Client: My target is a MoaF-like domain-containing protein from Glycomyces: MSDFAFAGKVFEIRLDNGVVFRNTYGPGGDKLRYEMIDGATEGGSGTVDLYVGEVAEGVYLVGWNEESGTAVTQVMDFNTKRITAFFSLDEDGGRTGEVHDGTFQEVI

My starting binder is this nanobody: QLQLVESGGGLVQAGGSMRLSCAASGTYFFFLMGWHRQAPGKQRELVAKIVFKKIKYDDSVKGRFTISRDNTKNTVYLQMNSLKVEDTAVYYCAAKIFLDNEKEYWGQGTQVTVSS

A model of the two together, with the target as the first chain:
Amino acid sequence: MSDFAFAGKVFEIRLDNGVVFRNTYGPGGDKLRYEMIDGATEGGSGTVDLYVGEVAEGVYLVGWNEESGTAVTQVMDFNTKRITAFFSLDEDGGRTGEVHDGTFQEVI
Amino acid sequence: QLQLVESGGGLVQAGGSMRLSCAASGTYFFFLMGWHRQAPGKQRELVAKIVFKKIKYDDSVKGRFTISRDNTKNTVYLQMNSLKVEDTAVYYCAAKIFLDNEKEYWGQGTQVTVSS
Repeated sequence: MSDFAFAGKVFEIRLDNGVVFRNTYGPGGDKLRYEMIDGATEGGSGTVDLYVGEVAEGVYLVGWNEESGTAVTQVMDFNTKRITAFFSLDEDGGRTGEVHDGTFQEVI
Repeated sequence: QLQLVESGGGLVQAGGSMRLSCAASGTYFFFLMGWHRQAPGKQRELVAKIVFKKIKYDDSVKGRFTISRDNTKNTVYLQMNSLKVEDTAVYYCAAKIFLDNEKEYWGQGTQVTVSS
């Protein structure tokens, strides 16, 4: 099992736009299964490979790429249980994106 | 299942104003919401869209139409001012949700008729 604070654990992520995700992190800290658990069922889940760096004590940058060309970069702060996420995607032949803030809580 | 429902259409005199609304059936992570229209005998065309915070208008409506969005209600609006007979069409709401980027969702449409 990885020594990353999220490894082998499940979290609920609540973002500032009202969207809630359930994130299941693999024991190696290198895989994530996410699912959107409020409203949408189609296209609301996936499994991704993670790129991780600890950027301060208990603060992780966690990123991934999706086959669609969507990229997500998260900063998880285990000291405050705050998350900041950047969502990036292609539309109209160009890149666009948006930052969302939220909280996370472990699901036992 | 995601459903988009347009409202606010009807009959209006040329030079008048009208506001269209489109409500989603639930809470979704929309990255694109917008409006298209189809006039009799013509192909469906883009009117306006919001992609995250970027807005695009068709040239024929710039300065007259304003698209806006209420993220907390999953609702997009089209304020139409200085309406012309040429604006007569069925107006369709469109949306895309995050993590389902290849699928575009459409409403059933609302008729806008501009009389001279």

Where does it sit?

Consultant: On a site made mostly of strands. Every structure and outcome here is computed rather than measured. Numbering runs sequentially along each chain, without an antibody scheme. The binder's Phe29, Phe31, Phe52 and Phe98 cover a hydrophobic patch around target Phe87 and Leu89, while its lysines pair with target Glu91 and Asp92.

Client: The first trial makes L99W and D100Q in CDR3. Leu99 touches target Phe21 and Tyr34, and Asp100 touches target Gly43. Would the variant be predicted to bind better or worse than the start?

Consultant: Better, so it becomes the reference, the best design so far and the base for further substitutions. Trp99 keeps both aromatic partners, adds target Glu66, Thr70 and Phe87, and forms a backbone hydrogen bond with Gly43. Gln100 only grazes target Glu42. The larger ring probably helps by covering more surface, though this trial cannot separate the substitutions.

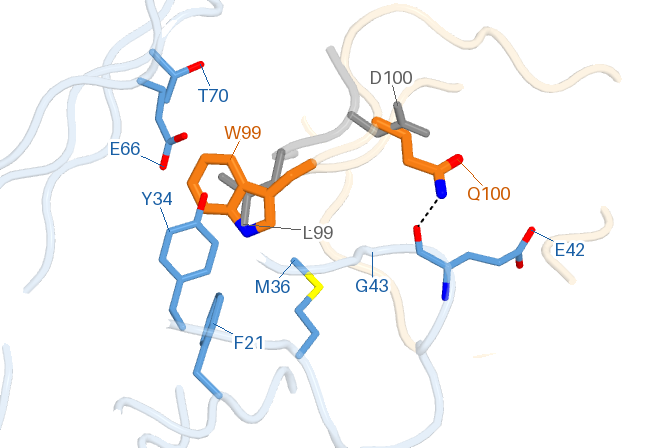
L99W and D100Q near target Phe21, Tyr34, Glu42 and Glu66, with old side chains gray, new ones orange and target residues blue. Throughout, dashed lines are the polar contacts of just the one model drawn; the discussion ignores those that don't recur across predictions.

Client: In CDR2, Phe52 lies against target Phe87, Leu89 and Thr96 through Glu98, while Lys56 brushes target Asp92. How do F52Q and K56R alter the interaction?

Consultant: The predicted interaction is greatly diminished, and the binder has no reliable placement. Replacing a well-packed ring with a polar amide is the likelier cause, but Arg56 may contribute.

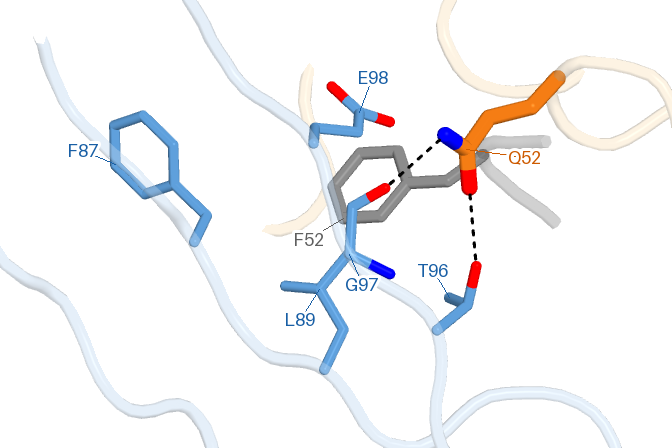
F52Q beside target Phe87, Leu89 and Thr96 through Glu98.

Client: What's the verdict on F30I with F98Y? Phe30 in CDR1 has no lasting target contact, and Phe98 in CDR3 rests on target Thr70 and Leu89.

Consultant: Favorable: stronger predicted binding, and both join the reference. Tyr98 meets target Phe21, Glu66 and Phe87, with a hydrogen bond to Glu66. Tyrosine plausibly suits a spot where aromatic rings border an acid, although an indirect effect of Ile30 remains possible.

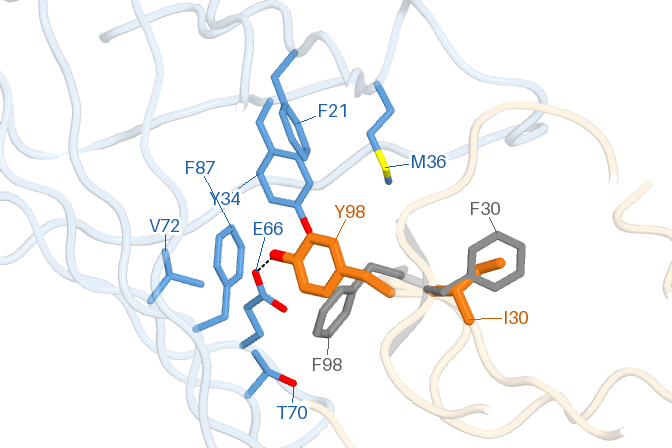
F98Y and F30I, shown with target Phe21, Glu66, Thr70 and Phe87.

Client: I'm deciding whether to order T27M with Y28T. In CDR1, Thr27 touches target Gly18 and Val19, and Tyr28 touches target Ala40. Is binding expected to be better or worse?

Consultant: Far worse; predicted binding drops, and no dependable complex emerges. Methionine may crowd the target strand, or threonine may be too short to replace the ring.

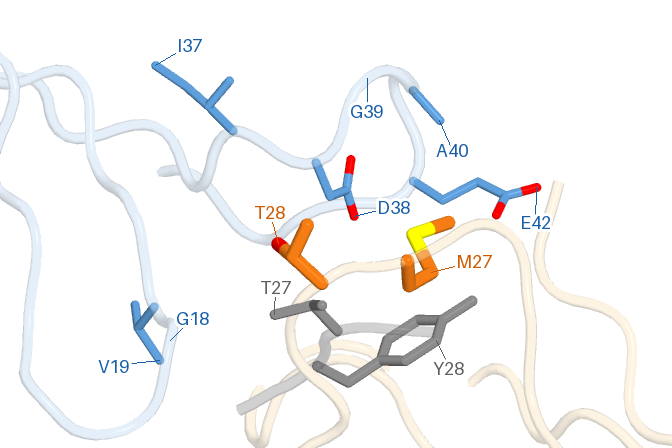
T27M and Y28T near target Gly18, Val19 and Ala40.

Client: Binder Lys53 leans on target Glu98, and binder Tyr98 holds target Phe21, Glu66 and Phe87. Would K53H with Y98V fare better or worse?

Consultant: Worse than the reference, by prediction. His53 skims target Gly97 and Glu98, and Val98 scarcely reaches target Thr70 and Leu89. Binder Trp99 picks up a hydrogen bond to Glu66, but that apparently cannot make up for the lost packing.

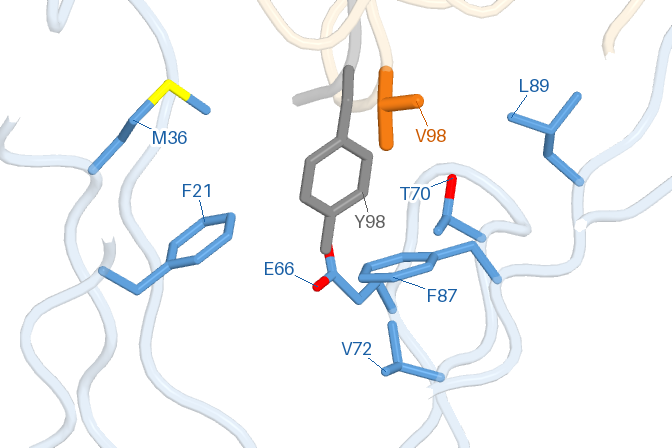
Y98V among target Phe21, Glu66, Thr70, Phe87 and Leu89.

Client: What do T27Y and W99S do to the interaction? Thr27 sits on target Gly18 and Val19. Trp99 now spans target Tyr34, Met36, Gly44 through Gly46 and Glu66, and hydrogen-bonds to the Ser45 backbone.

Consultant: The modelled interaction is diminished. Tyr27 only brushes target Asp38 through Ala40, and Ser99 hardly meets target Glu42 through Gly44. Binder Asn101 also loses its hydrogen bond to target Thr70. Both substitutions give up packing, so either could be responsible.

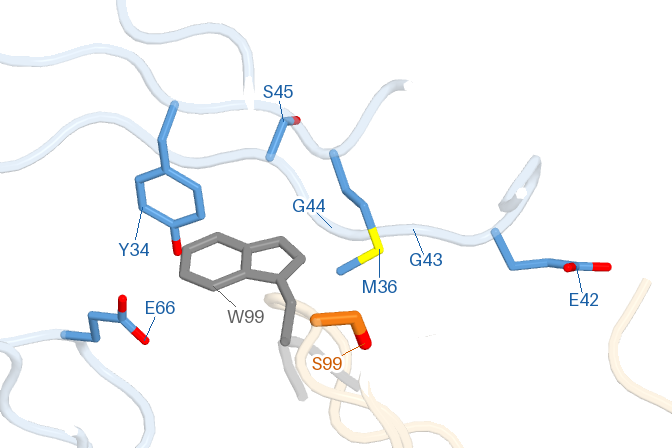
W99S near target Tyr34, Met36, Gly44 and Ser45.

Client: And the verdict on T27Q with V51R? Thr27 has those same partners, while Val51 in CDR2 touches target Glu91 and Thr96, with a backbone hydrogen bond to the latter.

Consultant: Strongly unfavorable: much weaker predicted binding, with no trustworthy pose. Arginine might look attractive beside an acid, but these longer side chains may not fit where compact ones sit.

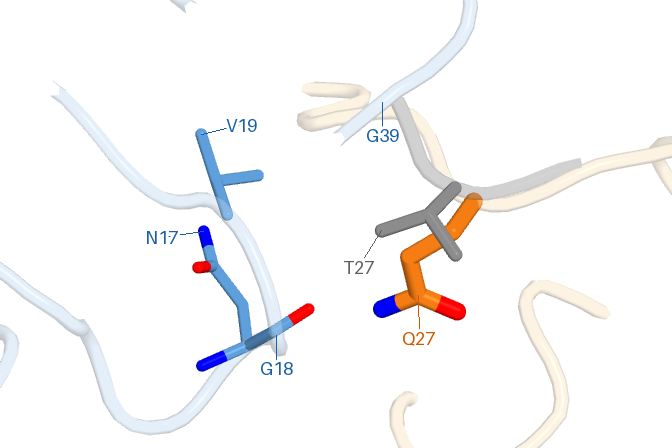
T27Q laid onto the earlier design's pose, near target Asn17, Gly18 and Val19.

Client: I'm considering ordering Q100D, which restores the starting residue. Gln100 makes only glancing contact with target Glu42. Better or worse?

Consultant: Neither; predicted binding is about the same, and Gln100 stays. Asp100 finds no steady partner. This position seems to matter little, which suggests tryptophan drives the gain in the first trial.

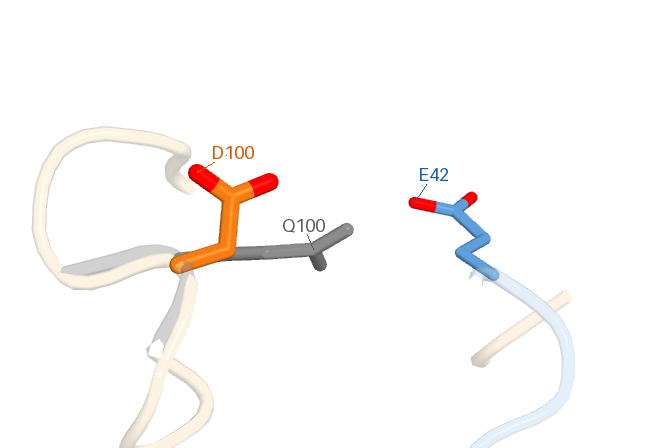
Q100D beside target Glu42.

Client: Would V51K with Y98M do better or worse? Val51 rests on target Glu91 and Thr96, and Tyr98 on target Phe21, Glu66 and Phe87.

Consultant: It is predicted to bind worse than the reference. Lys51 forms a salt bridge with Glu91, and Met98 meets target Phe87 and Leu89 without the Glu66 hydrogen bond. The binder shifts, and its Lys49 loses a salt bridge to target Asp92. The new charge pair seems not to repay those losses.

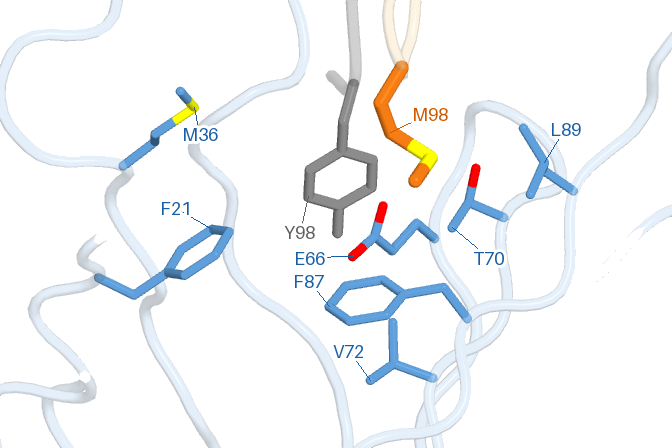
Y98M among target Phe21, Glu66, Phe87 and Leu89.

Client: How does W99T alone alter things? Trp99 covers target Tyr34, Met36, Gly44 through Gly46 and Glu66.

Consultant: The predicted interaction is enhanced, and Thr99 enters the reference. It keeps just Tyr34 and Gly44, while binder Gln1 gains contact with target Glu42. The contacts don't readily explain the gain, but a large ring is evidently not required here.

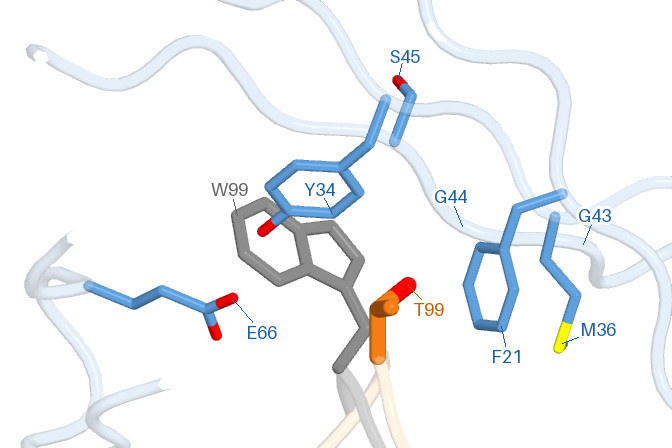
W99T near target Tyr34, Met36, Gly44 and Glu66.

Client: What's the verdict on K53R with I97F? Lys53 now just skims target Thr96 and Glu98, as Ile97 does target Glu42.

Consultant: Indifferent: no real change in predicted binding, so neither is kept. Arg53 remains at the fringe and Phe97 has no lasting contact, so the added bulk probably has little to act on.

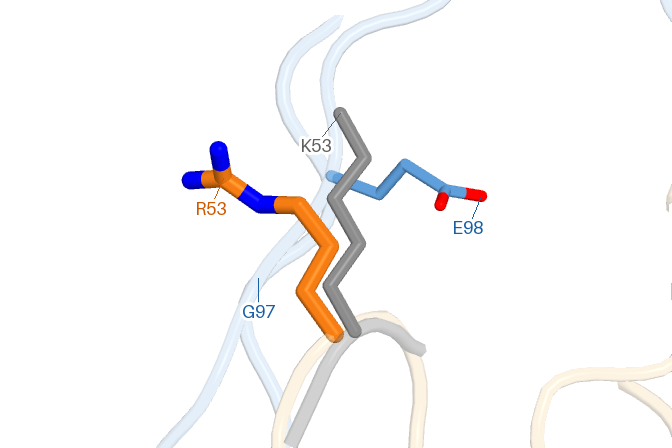
K53R beside target Gly97 and Glu98.

Client: Suppose I order L32P. Leu32 in CDR1 lies against target Glu91. Should I expect better or worse binding?

Consultant: Far worse; computed binding drops, and the binder cannot be placed with confidence. Proline restricts the backbone and lacks an amide hydrogen, so it may distort CDR1 as well as remove leucine's contact.

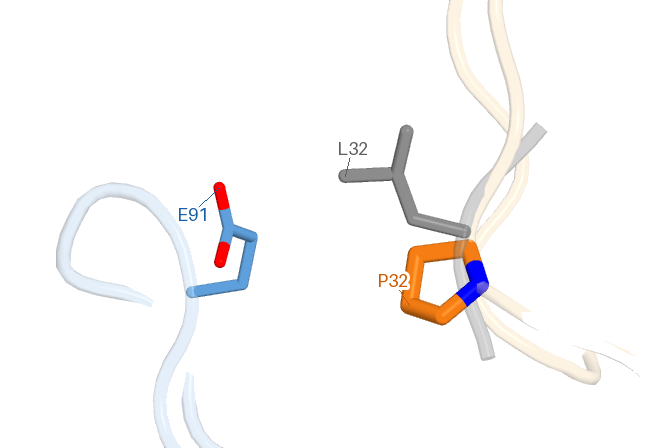
L32P laid onto the earlier design's pose, beside target Glu91.

Client: Asn101 in CDR3 hydrogen-bonds to target Ser68 and Thr70. Would N101D come out better or worse?

Consultant: Far worse than the reference in the prediction. Asp101 holds no steady contact, binder Tyr98 loses target Thr70, and binder Thr99 loses target Tyr34. Aspartate lacks the amide's hydrogen-bond donor and brings negative charge toward an acidic site, which may unsettle this version of the loop.

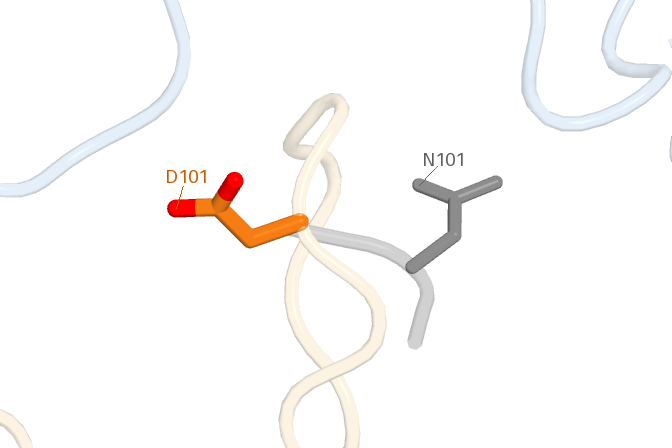
N101D, with the earlier binder laid onto the new pose.

Client: How does T99S affect the interaction, given that Thr99 touches target Tyr34 and Gly44?

Consultant: The predicted interaction is diminished. Ser99 contacts target Gly43 instead, and binder Tyr98 loses target Thr70. Threonine's extra methyl group probably helps seat the loop against Tyr34.

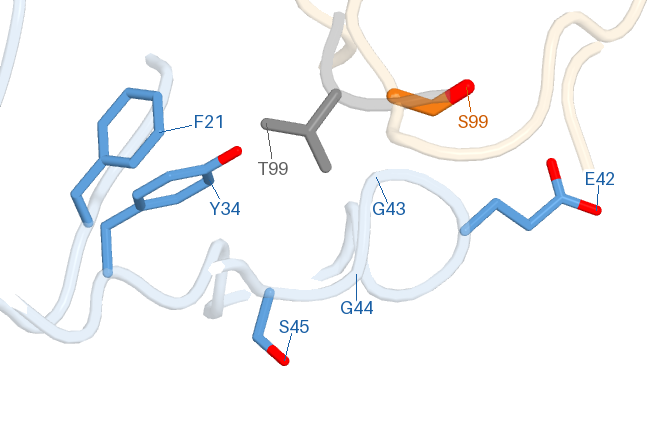
T99S near target Tyr34, Gly43 and Gly44.

Client: What's the verdict on Y28Q with N101S? Tyr28 rests on target Ala40, and Asn101 bonds to target Ser68 and Thr70.

Consultant: Unfavorable: weaker modelled binding. Gln28 gains a hydrogen bond to target Thr41, but Ser101 scarcely reaches Ser68. Losing the ring's packing, the asparagine's bonds or both could explain it.

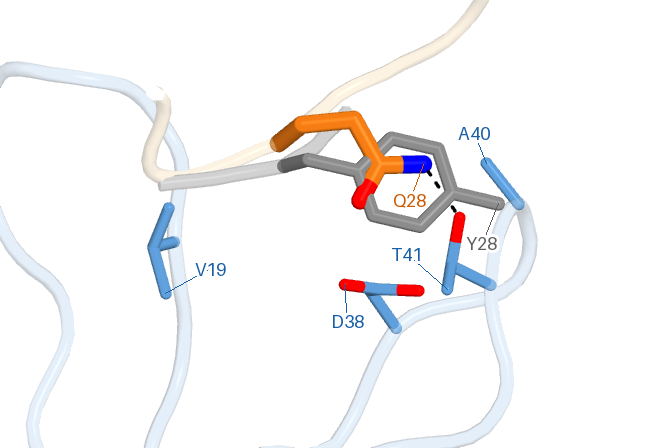
Y28Q near target Ala40 and Thr41.

Client: I'm weighing an order for T99L with N101D. Thr99 meets target Tyr34 and Gly44, and Asn101 meets target Ser68 and Thr70. Better or worse?

Consultant: Neither; expected binding is about the same, and the reference stands. Leu99 keeps both of threonine's partners, and Asp101 hydrogen-bonds to Ser68. Since N101D alone does so poorly, leucine appears to compensate, perhaps by holding the loop in place. A substitution's cost can depend on its neighbors.

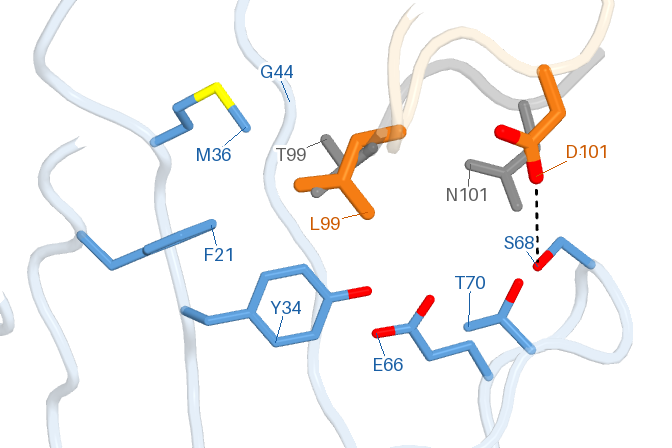
T99L and N101D near target Tyr34, Gly44, Ser68 and Thr70.

Client: Would V51E with N101H fare better or worse? Val51 touches target Glu91 and Thr96, and Asn101 still bonds to target Ser68 and Thr70.

Consultant: Predicted binding is far worse than the reference, with no convincing placement. Glu51 may be repelled by Glu91, and histidine may not reproduce asparagine's bonding geometry. Their effects can't be separated here.

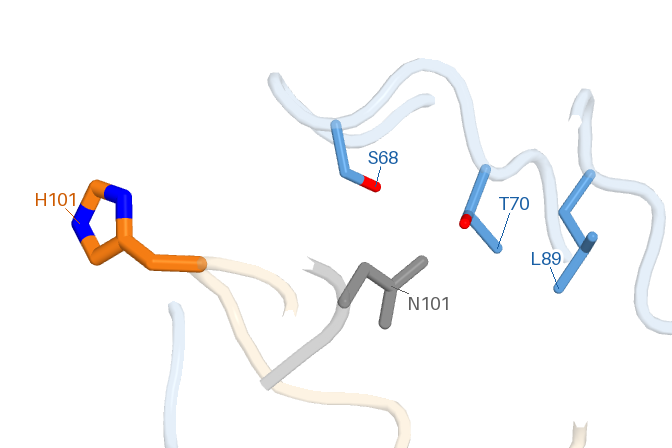
N101H laid onto the earlier design's pose, near target Ser68, Thr70 and Leu89.

Client: Which design ranks highest overall?

Consultant: The one carrying F30I, F98Y, L99T and D100Q relative to the start. It is predicted to bind far better than the start, with a confidently modelled interface: QLQLVESGGGLVQAGGSMRLSCAASGTYFIFLMGWHRQAPGKQRELVAKIVFKKIKYDDSVKGRFTISRDNTKNTVYLQMNSLKVEDTAVYYCAAKIYTQNEKEYWGQGTQVTVSS

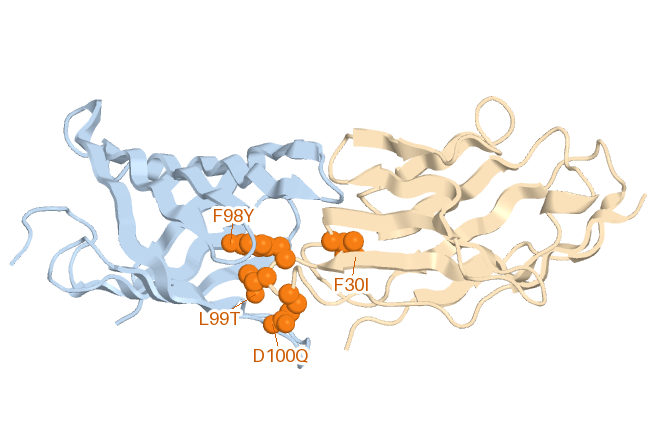
The whole final complex, with the target pale blue, the binder pale orange and side chains that differ from the start as orange spheres.

Client: So what does this target want from a binder?

Consultant: The predictions favor aromatic cover over target Phe21, Phe87 and Leu89, supplied by binder Phe29, Phe31, Phe52 and Tyr98, with the tyrosine also bonding to target Glu66. At binder position 99 they favor a side chain that reaches target Tyr34: threonine outranks tryptophan and serine, and leucine works alongside Asp101. With Thr99, they favor Asn101 for its bonds to target Ser68 and Thr70.

At the acidic edge, the best design pairs binder Lys96 with target Glu91 and binder Lys49 and Lys56 with target Asp92, while its Leu32 and Val51 lie against Glu91. Binder positions 53, 97 and 100 show some tolerance.

The predictions disfavor Pro32, Ser99, and Asp101 alongside Thr99 in the binder. Less certainly, because the evidence comes from paired substitutions, they also disfavor larger residues at 27, long charged ones at 51, and giving up the rings at 28, 52 or 98.